Substitutions in a nanobody against a DUF2283 domain-containing protein

The target was a DUF2283 domain-containing protein from a Chloroflexota bacterium.

Target sequence: MEPVKFERQFRTPSSEGYYVTQGDERIGRVDLHFASDVVYATLVVEVDVDEDDVQDIIEQVDEELVLSADVPREDFLVTVYRGKDLGFYSDDFFGEEEEEDEEDF

Starting nanobody, numbered sequentially along the chain: QVQLQESGGGLVQAGGSLRLSCVASGRTASLIRMVWFRQAPGKERKFVAAIGLETTDYAESVKGRFTISRDNAKNTVHLQMNSLKPEDTAVYYCHSRRRLRGIDYWGKGTQVTVSS

This is the structural model for those sequences.
Amino acid sequence: MEPVKFERQFRTPSSEGYYVTQGDERIGRVDLHFASDVVYATLVVEVDVDEDDVQDIIEQVDEELVLSADVPREDFLVTVYRGKDLGFYSDDFFGEEEEEDEEDF
Amino acid sequence: QVQLQESGGGLVQAGGSLRLSCVASGRTASLIRMVWFRQAPGKERKFVAAIGLETTDYAESVKGRFTISRDNAKNTVHLQMNSLKPEDTAVYYCHSRRRLRGIDYWGKGTQVTVSS
């Protein structure tokens, strides 16, 4: 498997989310949560990959997204799922689909 | 840094059993595939068994007698060896590899001796 690329989708003070791509194909995503000295990762693979590919992706996440961030860590905990992207859904207060609703959140 | 440490070897009579353990420590999150090899005196190191994500694989000479298993909570891989034969006598090594970096990790090995 050739090395993957990470395209950042969001960054918060303590978390980051990335799409995982290979060539022109999106093959999954990884979300990272940076605790004081632990990094939690959730990796979702959305295509058929073998164990070597999963191992390589985790290694790239560690080296490119965790180690390169120069964040202290005593552990790196990774949960891996095989899954399917069912779409992106959001509140759309700037859209033109419907009247605004003034209810509380 | 990764360190692999084997244990559980020893002397056993033919037909007996041993359980080997390999404990991984350090930056091990990406080391999913773990492999047992063995090396008899004067011979090349040979594949015994491997465990990965959803699969296990065995050398033909040990199928049905050896079982590889994993305890991820303890970063430990086990090799249950039953119905041992004198030809199983060897030093057993635990192995893993960072494929993208071309780095192999080996333990120091644990001696298994099967007397007839």

All structures and effects described here were predicted by a structural model and have not been verified by experiment.

The first mutant combined R27I in CDR1 with R97S in CDR3. In the starting design, the initial reference, Arg27 formed a salt bridge with target Asp62, rested against Leu67 and lay near the like-charged Arg73, while Arg97 made a backbone hydrogen bond to target Gln55. The pair gave a large loss in predicted affinity. No reliable pose emerged, so neither substitution could be singled out.

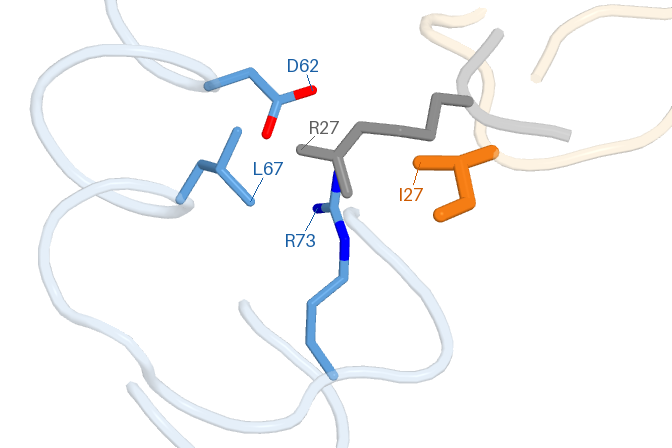
R27I, overlaid on the reference pose near target Asp62, Leu67 and Arg73, with the old side chain gray, the new one orange and target residues blue. Throughout, dashed lines are the polar contacts of just the one model drawn; some don't hold up in repeat predictions, and the text doesn't count them.

G52K in CDR2 came with L100F in CDR3. Gly52 had only grazed target Glu51, and Leu100 had packed against target Asp56 and Gln60. The predicted binding call was a large loss. The complex could not be modelled with confidence; both substitutions added bulk, and either may have crowded the interface.

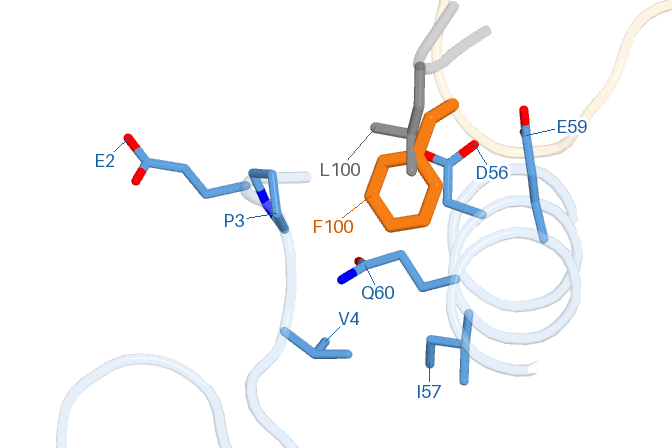
L100F, overlaid on the reference pose near target Asp56, Glu59 and Gln60.

Next came S30Y, in CDR1, with R97N. Like Arg97, Ser30 had a backbone hydrogen bond to target Gln55, and it also lay against Ile58 and Glu59. Modelled binding went down. Yet these contacts survived, Tyr30 reached target Asp62, and nanobody Arg98 gained a salt bridge with target Glu59, so the contacts did not explain the decline.

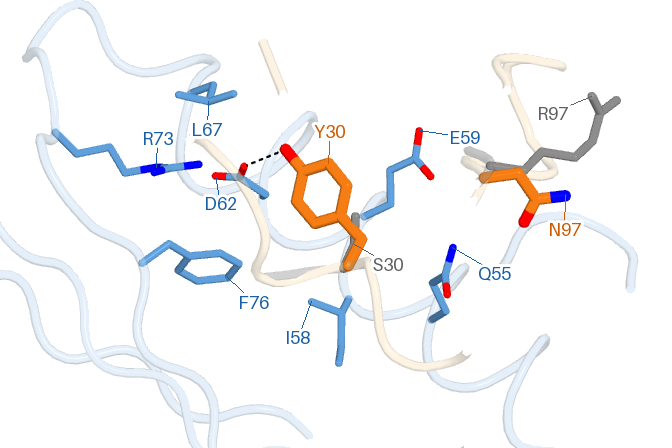
S30Y and R97N, with target Gln55, Ile58, Glu59 and Asp62.

L31Y and L53Y put tyrosines into CDR1 and CDR2. Leu31 had merely brushed target Gln55, whereas Leu53 packed against target Glu51 and Val54 and made a backbone hydrogen bond to Glu51. This variant showed a steep drop in predicted affinity. It had no dependable pose, perhaps because one of the rigid rings did not fit where a leucine had.

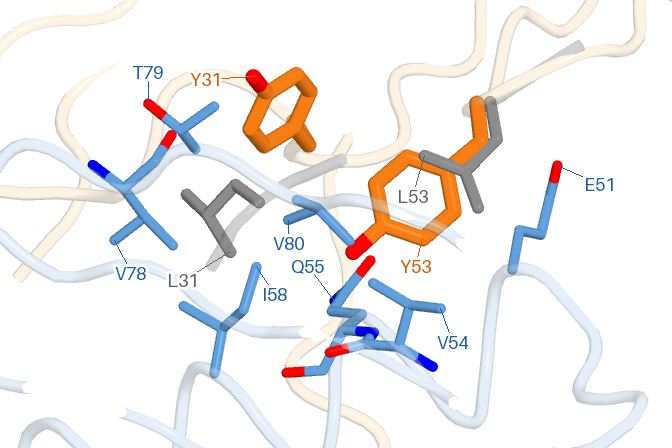
L53Y and L31Y, overlaid on the reference pose near target Glu51, Val54 and Gln55.

S30D and I32Q both altered CDR1, where Ser30 touched target Gln55, Ile58 and Glu59, and Ile32 sat against target Val54 and Gln55. The computed call on binding was a large loss. With no trustworthy pose, the cause was uncertain: Asp30 might have been repelled by target Glu59, or polar Gln32 might have been a poor partner for target Val54.

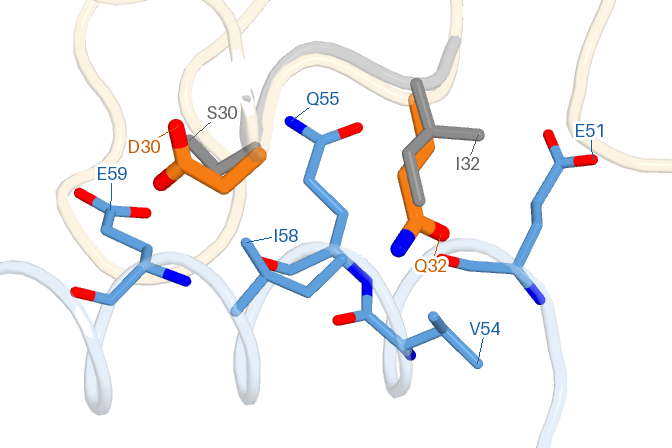
S30D and I32Q, overlaid on the reference pose near target Val54, Gln55 and Glu59.

I32N was paired with R98H in CDR3. Ile32 had supplied a hydrocarbon surface to target Val54 and Gln55, and Arg98 had leaned on target Glu59. Predicted binding fell sharply. Again the model found no convincing arrangement. Both mutants with a polar amide at position 32 had now fared badly, though each carried a second substitution.

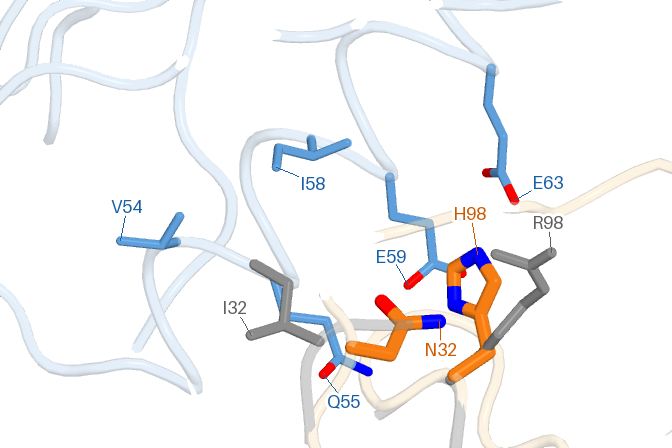
I32N and R98H, overlaid on the reference pose near target Val54, Gln55 and Glu59.

R98H was then combined with R27P, replacing the arginine on target Glu59 and the one beside target Asp62, Leu67 and Arg73. The result was a gain in predicted affinity, and this mutant became the reference. His98 still packed against Glu59 and Pro27 only skimmed Arg73, while nanobody Leu100 lost touch with target Asp56. Removing a repulsion or stiffening CDR1 may have outweighed the lost salt bridge, but the credit could not be divided. Since His98 was tolerated here, I32N became the likelier cause of the preceding loss.

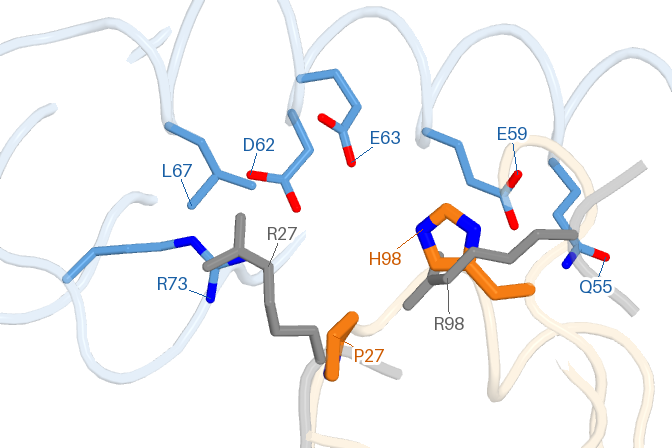
R98H and R27P, with target Glu59, Asp62, Leu67 and Arg73.

A29H in CDR1 was tested with G52R. In the new reference, Ala29 lay against target Ile58 and Glu59, and Gly52 still had only slight contact with target Glu51. The predicted verdict on binding was a large loss. No credible pose was obtained. Arginine might have been expected to suit Glu51, but either small residue may have occupied a space too tight for its replacement.

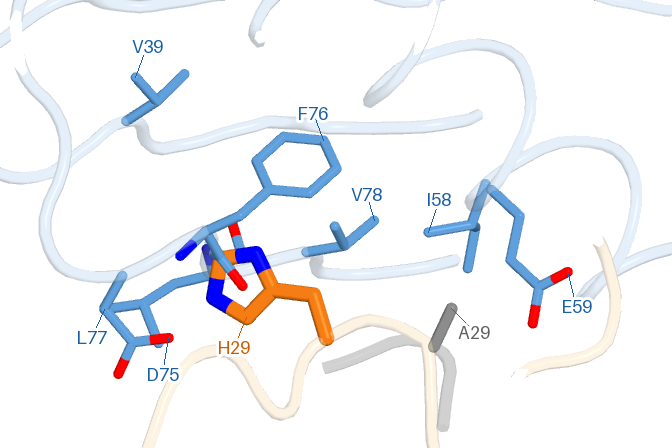
A29H, overlaid on the reference pose near target Ile58, Glu59 and Phe76.

L53M was made alone. In this reference, Leu53 packed against target Val54 and held its backbone hydrogen bond to target Glu51. Modelled binding went up, and the substitution was carried into a new reference. Met53 kept both interactions and also packed against Glu51. Its flexible, unbranched side chain probably followed this surface better than a branched leucine or a rigid ring could.

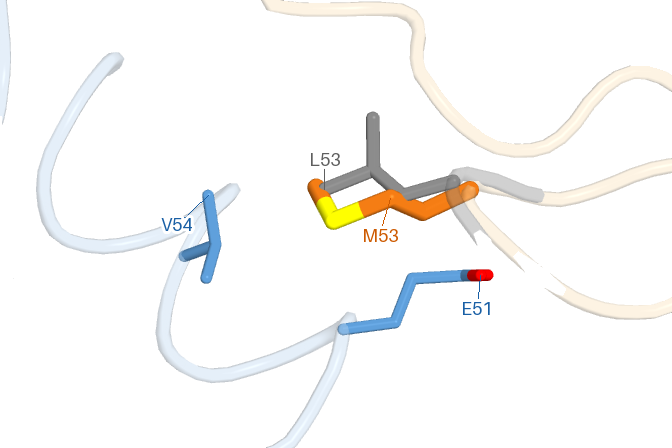
L53M, with target Glu51 and Val54.

R97L, also made alone, replaced the arginine that had a backbone hydrogen bond to target Gln55. The variant lost predicted affinity. Leu97 retained that bond, so the contacts offered no direct explanation, although a hydrophobic side chain may have been ill suited to these polar surroundings.

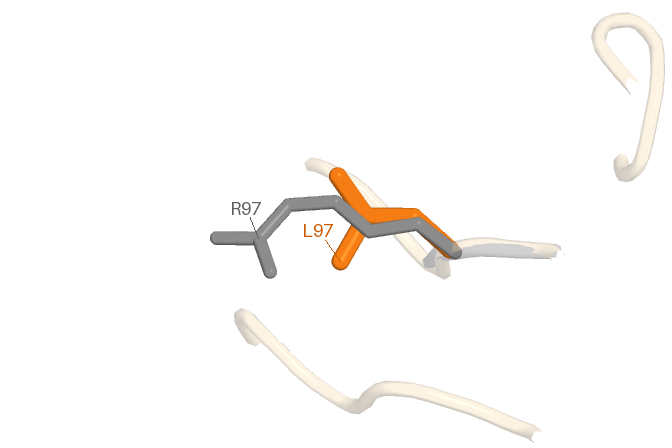
R97L, with no target residue close enough to be drawn.

S30H came with R97N. Both old residues had backbone hydrogen bonds to target Gln55, and Ser30 also touched Ile58 and Glu59. The computed binding call was a gain, making this mutant the reference. His30 kept the Gln55 bond and the Glu59 contact but left Ile58, and Asn97 added a side-chain hydrogen bond to Gln55. Nanobody Arg33 regained its salt bridge with target Glu51, and Leu100 returned to target Asp56. Amide pairing with Gln55 plausibly helped, but R97N had also been present in the unfavorable Tyr30 mutant, so any benefit seemed to depend on context.

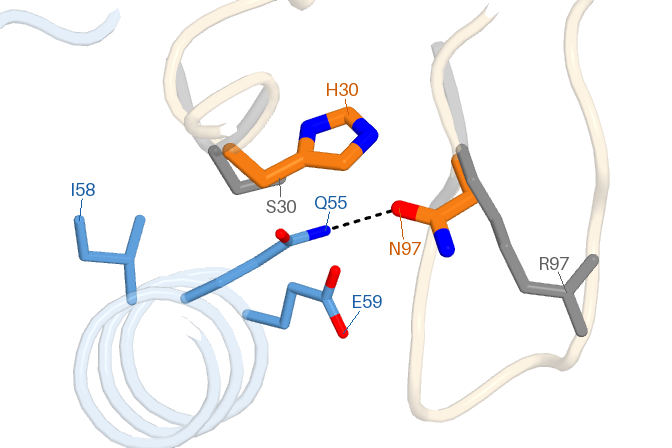
S30H and R97N, with target Gln55, Ile58 and Glu59.

P27S and N97F followed. Pro27 had been at the fringe of target Arg73, and Asn97 had been hydrogen-bonded to target Gln55. Predicted binding went down steeply. Ser27 remained peripheral, while Phe97 kept only the backbone bond. Nearby, His98 lost a hydrogen bond to target Glu59, and Leu100 moved from target Asp56 and Gln60 to Glu63, suggesting that CDR3 had shifted.

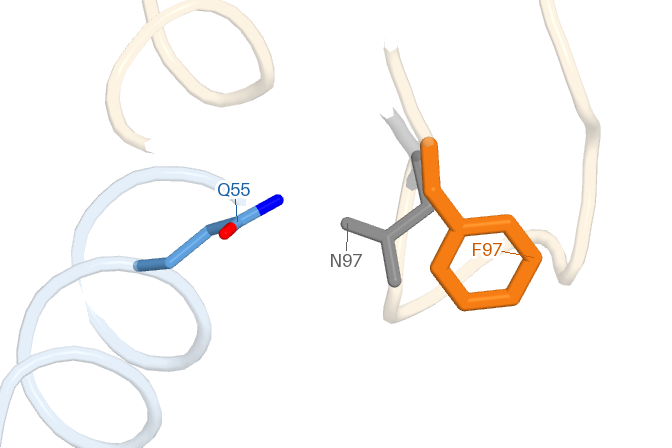
N97F in the double mutant, with target Gln55.

N97F was then tested by itself, again replacing the amide that bonded to target Gln55. It gave a large loss in predicted affinity, showing that P27S was not needed for such a drop. The side-chain bond disappeared, as did the contacts of Arg33 with target Glu51 and Leu100 with target Asp56, although Ile32 now touched target Glu51. Together with R97L, this suggested that position 97 favored a polar residue over a hydrophobic one.

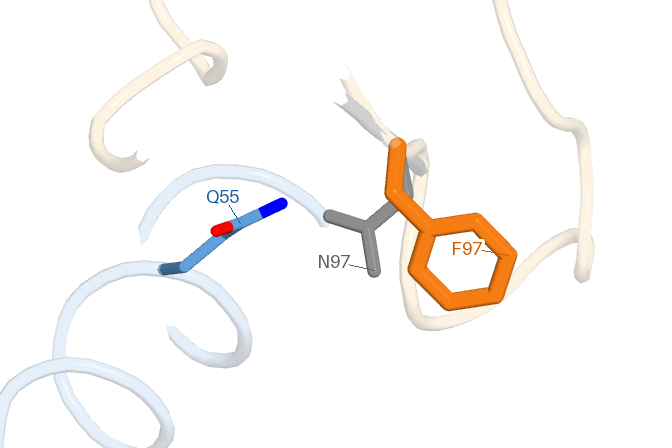
N97F alone, with target Gln55.

G52F was combined with L100I. Gly52 had hardly reached target Glu51, while Leu100 lay along target Asp56, Glu59 and Gln60, with a backbone hydrogen bond to Glu59. The modelled call on binding was a large loss. Ile100 preserved those contacts, but Phe52 settled on target Glu51 and Val54, and Met53 lost its hold on both, moving to target Val80. New contacts from Ile32 to target Ile58 and Arg33 to target Asp52 did not compensate. The ring had probably displaced Met53, though its effect was not isolated.

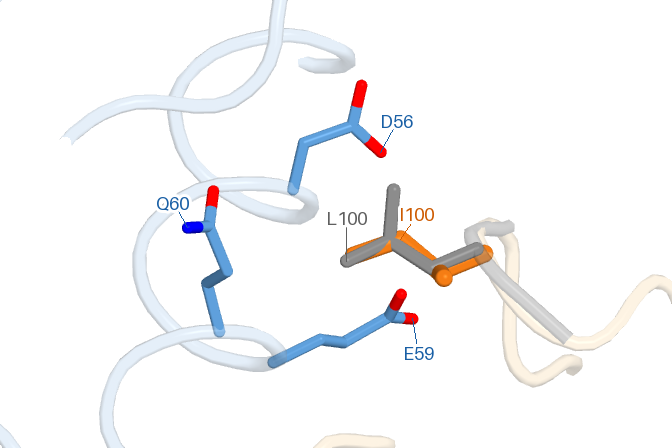
L100I, with target Asp56, Glu59 and Gln60.

G52D came with R101L in CDR3, replacing the glycine near target Glu51 and an arginine that formed a salt bridge with target Glu63. Expected binding dropped sharply. The pose was unreliable, but both substitutions made the nanobody more negative opposite an acidic surface, which offered a plausible reason.

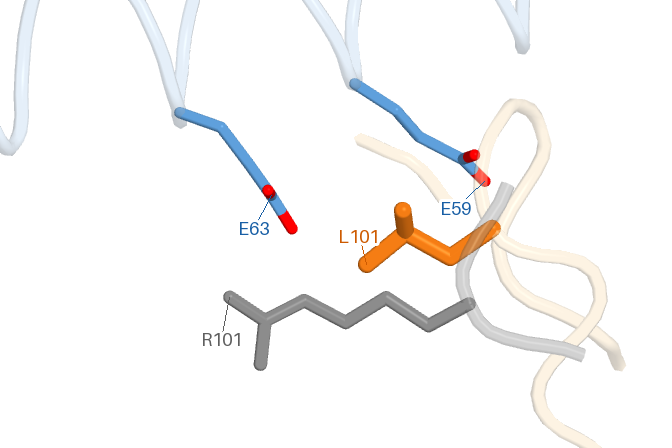
R101L, overlaid on the reference pose near target Glu59 and Glu63.

E54Y changed a CDR2 glutamate that had only fleeting contact with target Glu51 and Arg82. Predicted affinity was about level, and the reference was retained. Tyr54 made no consistent contact with the target, so this position probably lay outside the working interface.

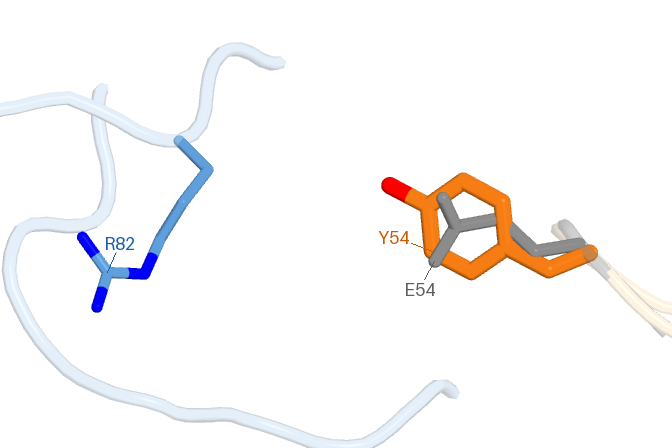
E54Y, with target Arg82.

The best design overall carried R27P, S30H, L53M, R97N and R98H. It had a confidently modelled interface and was predicted to bind far better than the starting nanobody.

Final sequence: QVQLQESGGGLVQAGGSLRLSCVASGPTAHLIRMVWFRQAPGKERKFVAAIGMETTDYAESVKGRFTISRDNAKNTVHLQMNSLKPEDTAVYYCHSNHRLRGIDYWGKGTQVTVSS

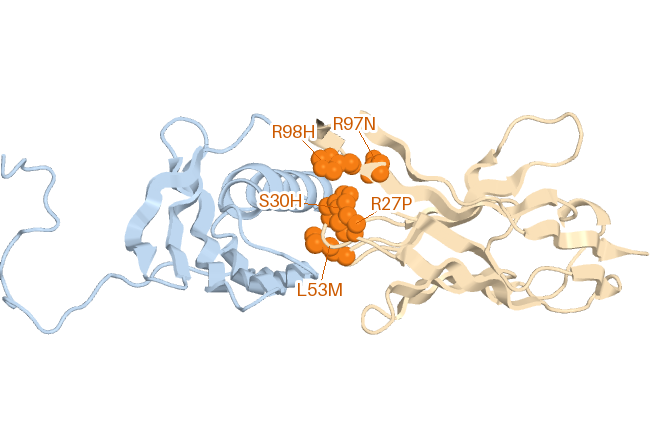
The final complex, with the target pale blue, the nanobody pale orange and the side chains that differ from the start shown as orange spheres.

The predictions favored a binder that followed the target's acidic helix from Glu51 to Glu63 with positive charges and hydrogen-bonding groups. Nanobody Arg33 paired with target Glu51, Arg99 with target Asp52 and Asp56, and Arg101 with target Glu63. Target Gln55 was a hub for His30, Ile32, Asn97 and Arg99 of the nanobody, while target Glu59 engaged His30, His98, Arg99 and Leu100. Not every arginine was needed, since those at 27, 97 and 98 gave way to proline, asparagine and histidine.

Among these polar contacts, the model favored modest nonpolar side chains: Ala29 against target Phe76, Ile32 against target Gln55, flexible Met53 over target Glu51 and Val54, and Leu100 along target Asp56 to Gln60. The clearest thing to avoid was a hydrophobic residue at nanobody position 97. The predictions also argued against replacing Gly52, putting a polar amide at 32, adding rings at 29, 31, 53 or 100, and placing acids opposite the helix, although those warnings rested on double mutants and were less certain.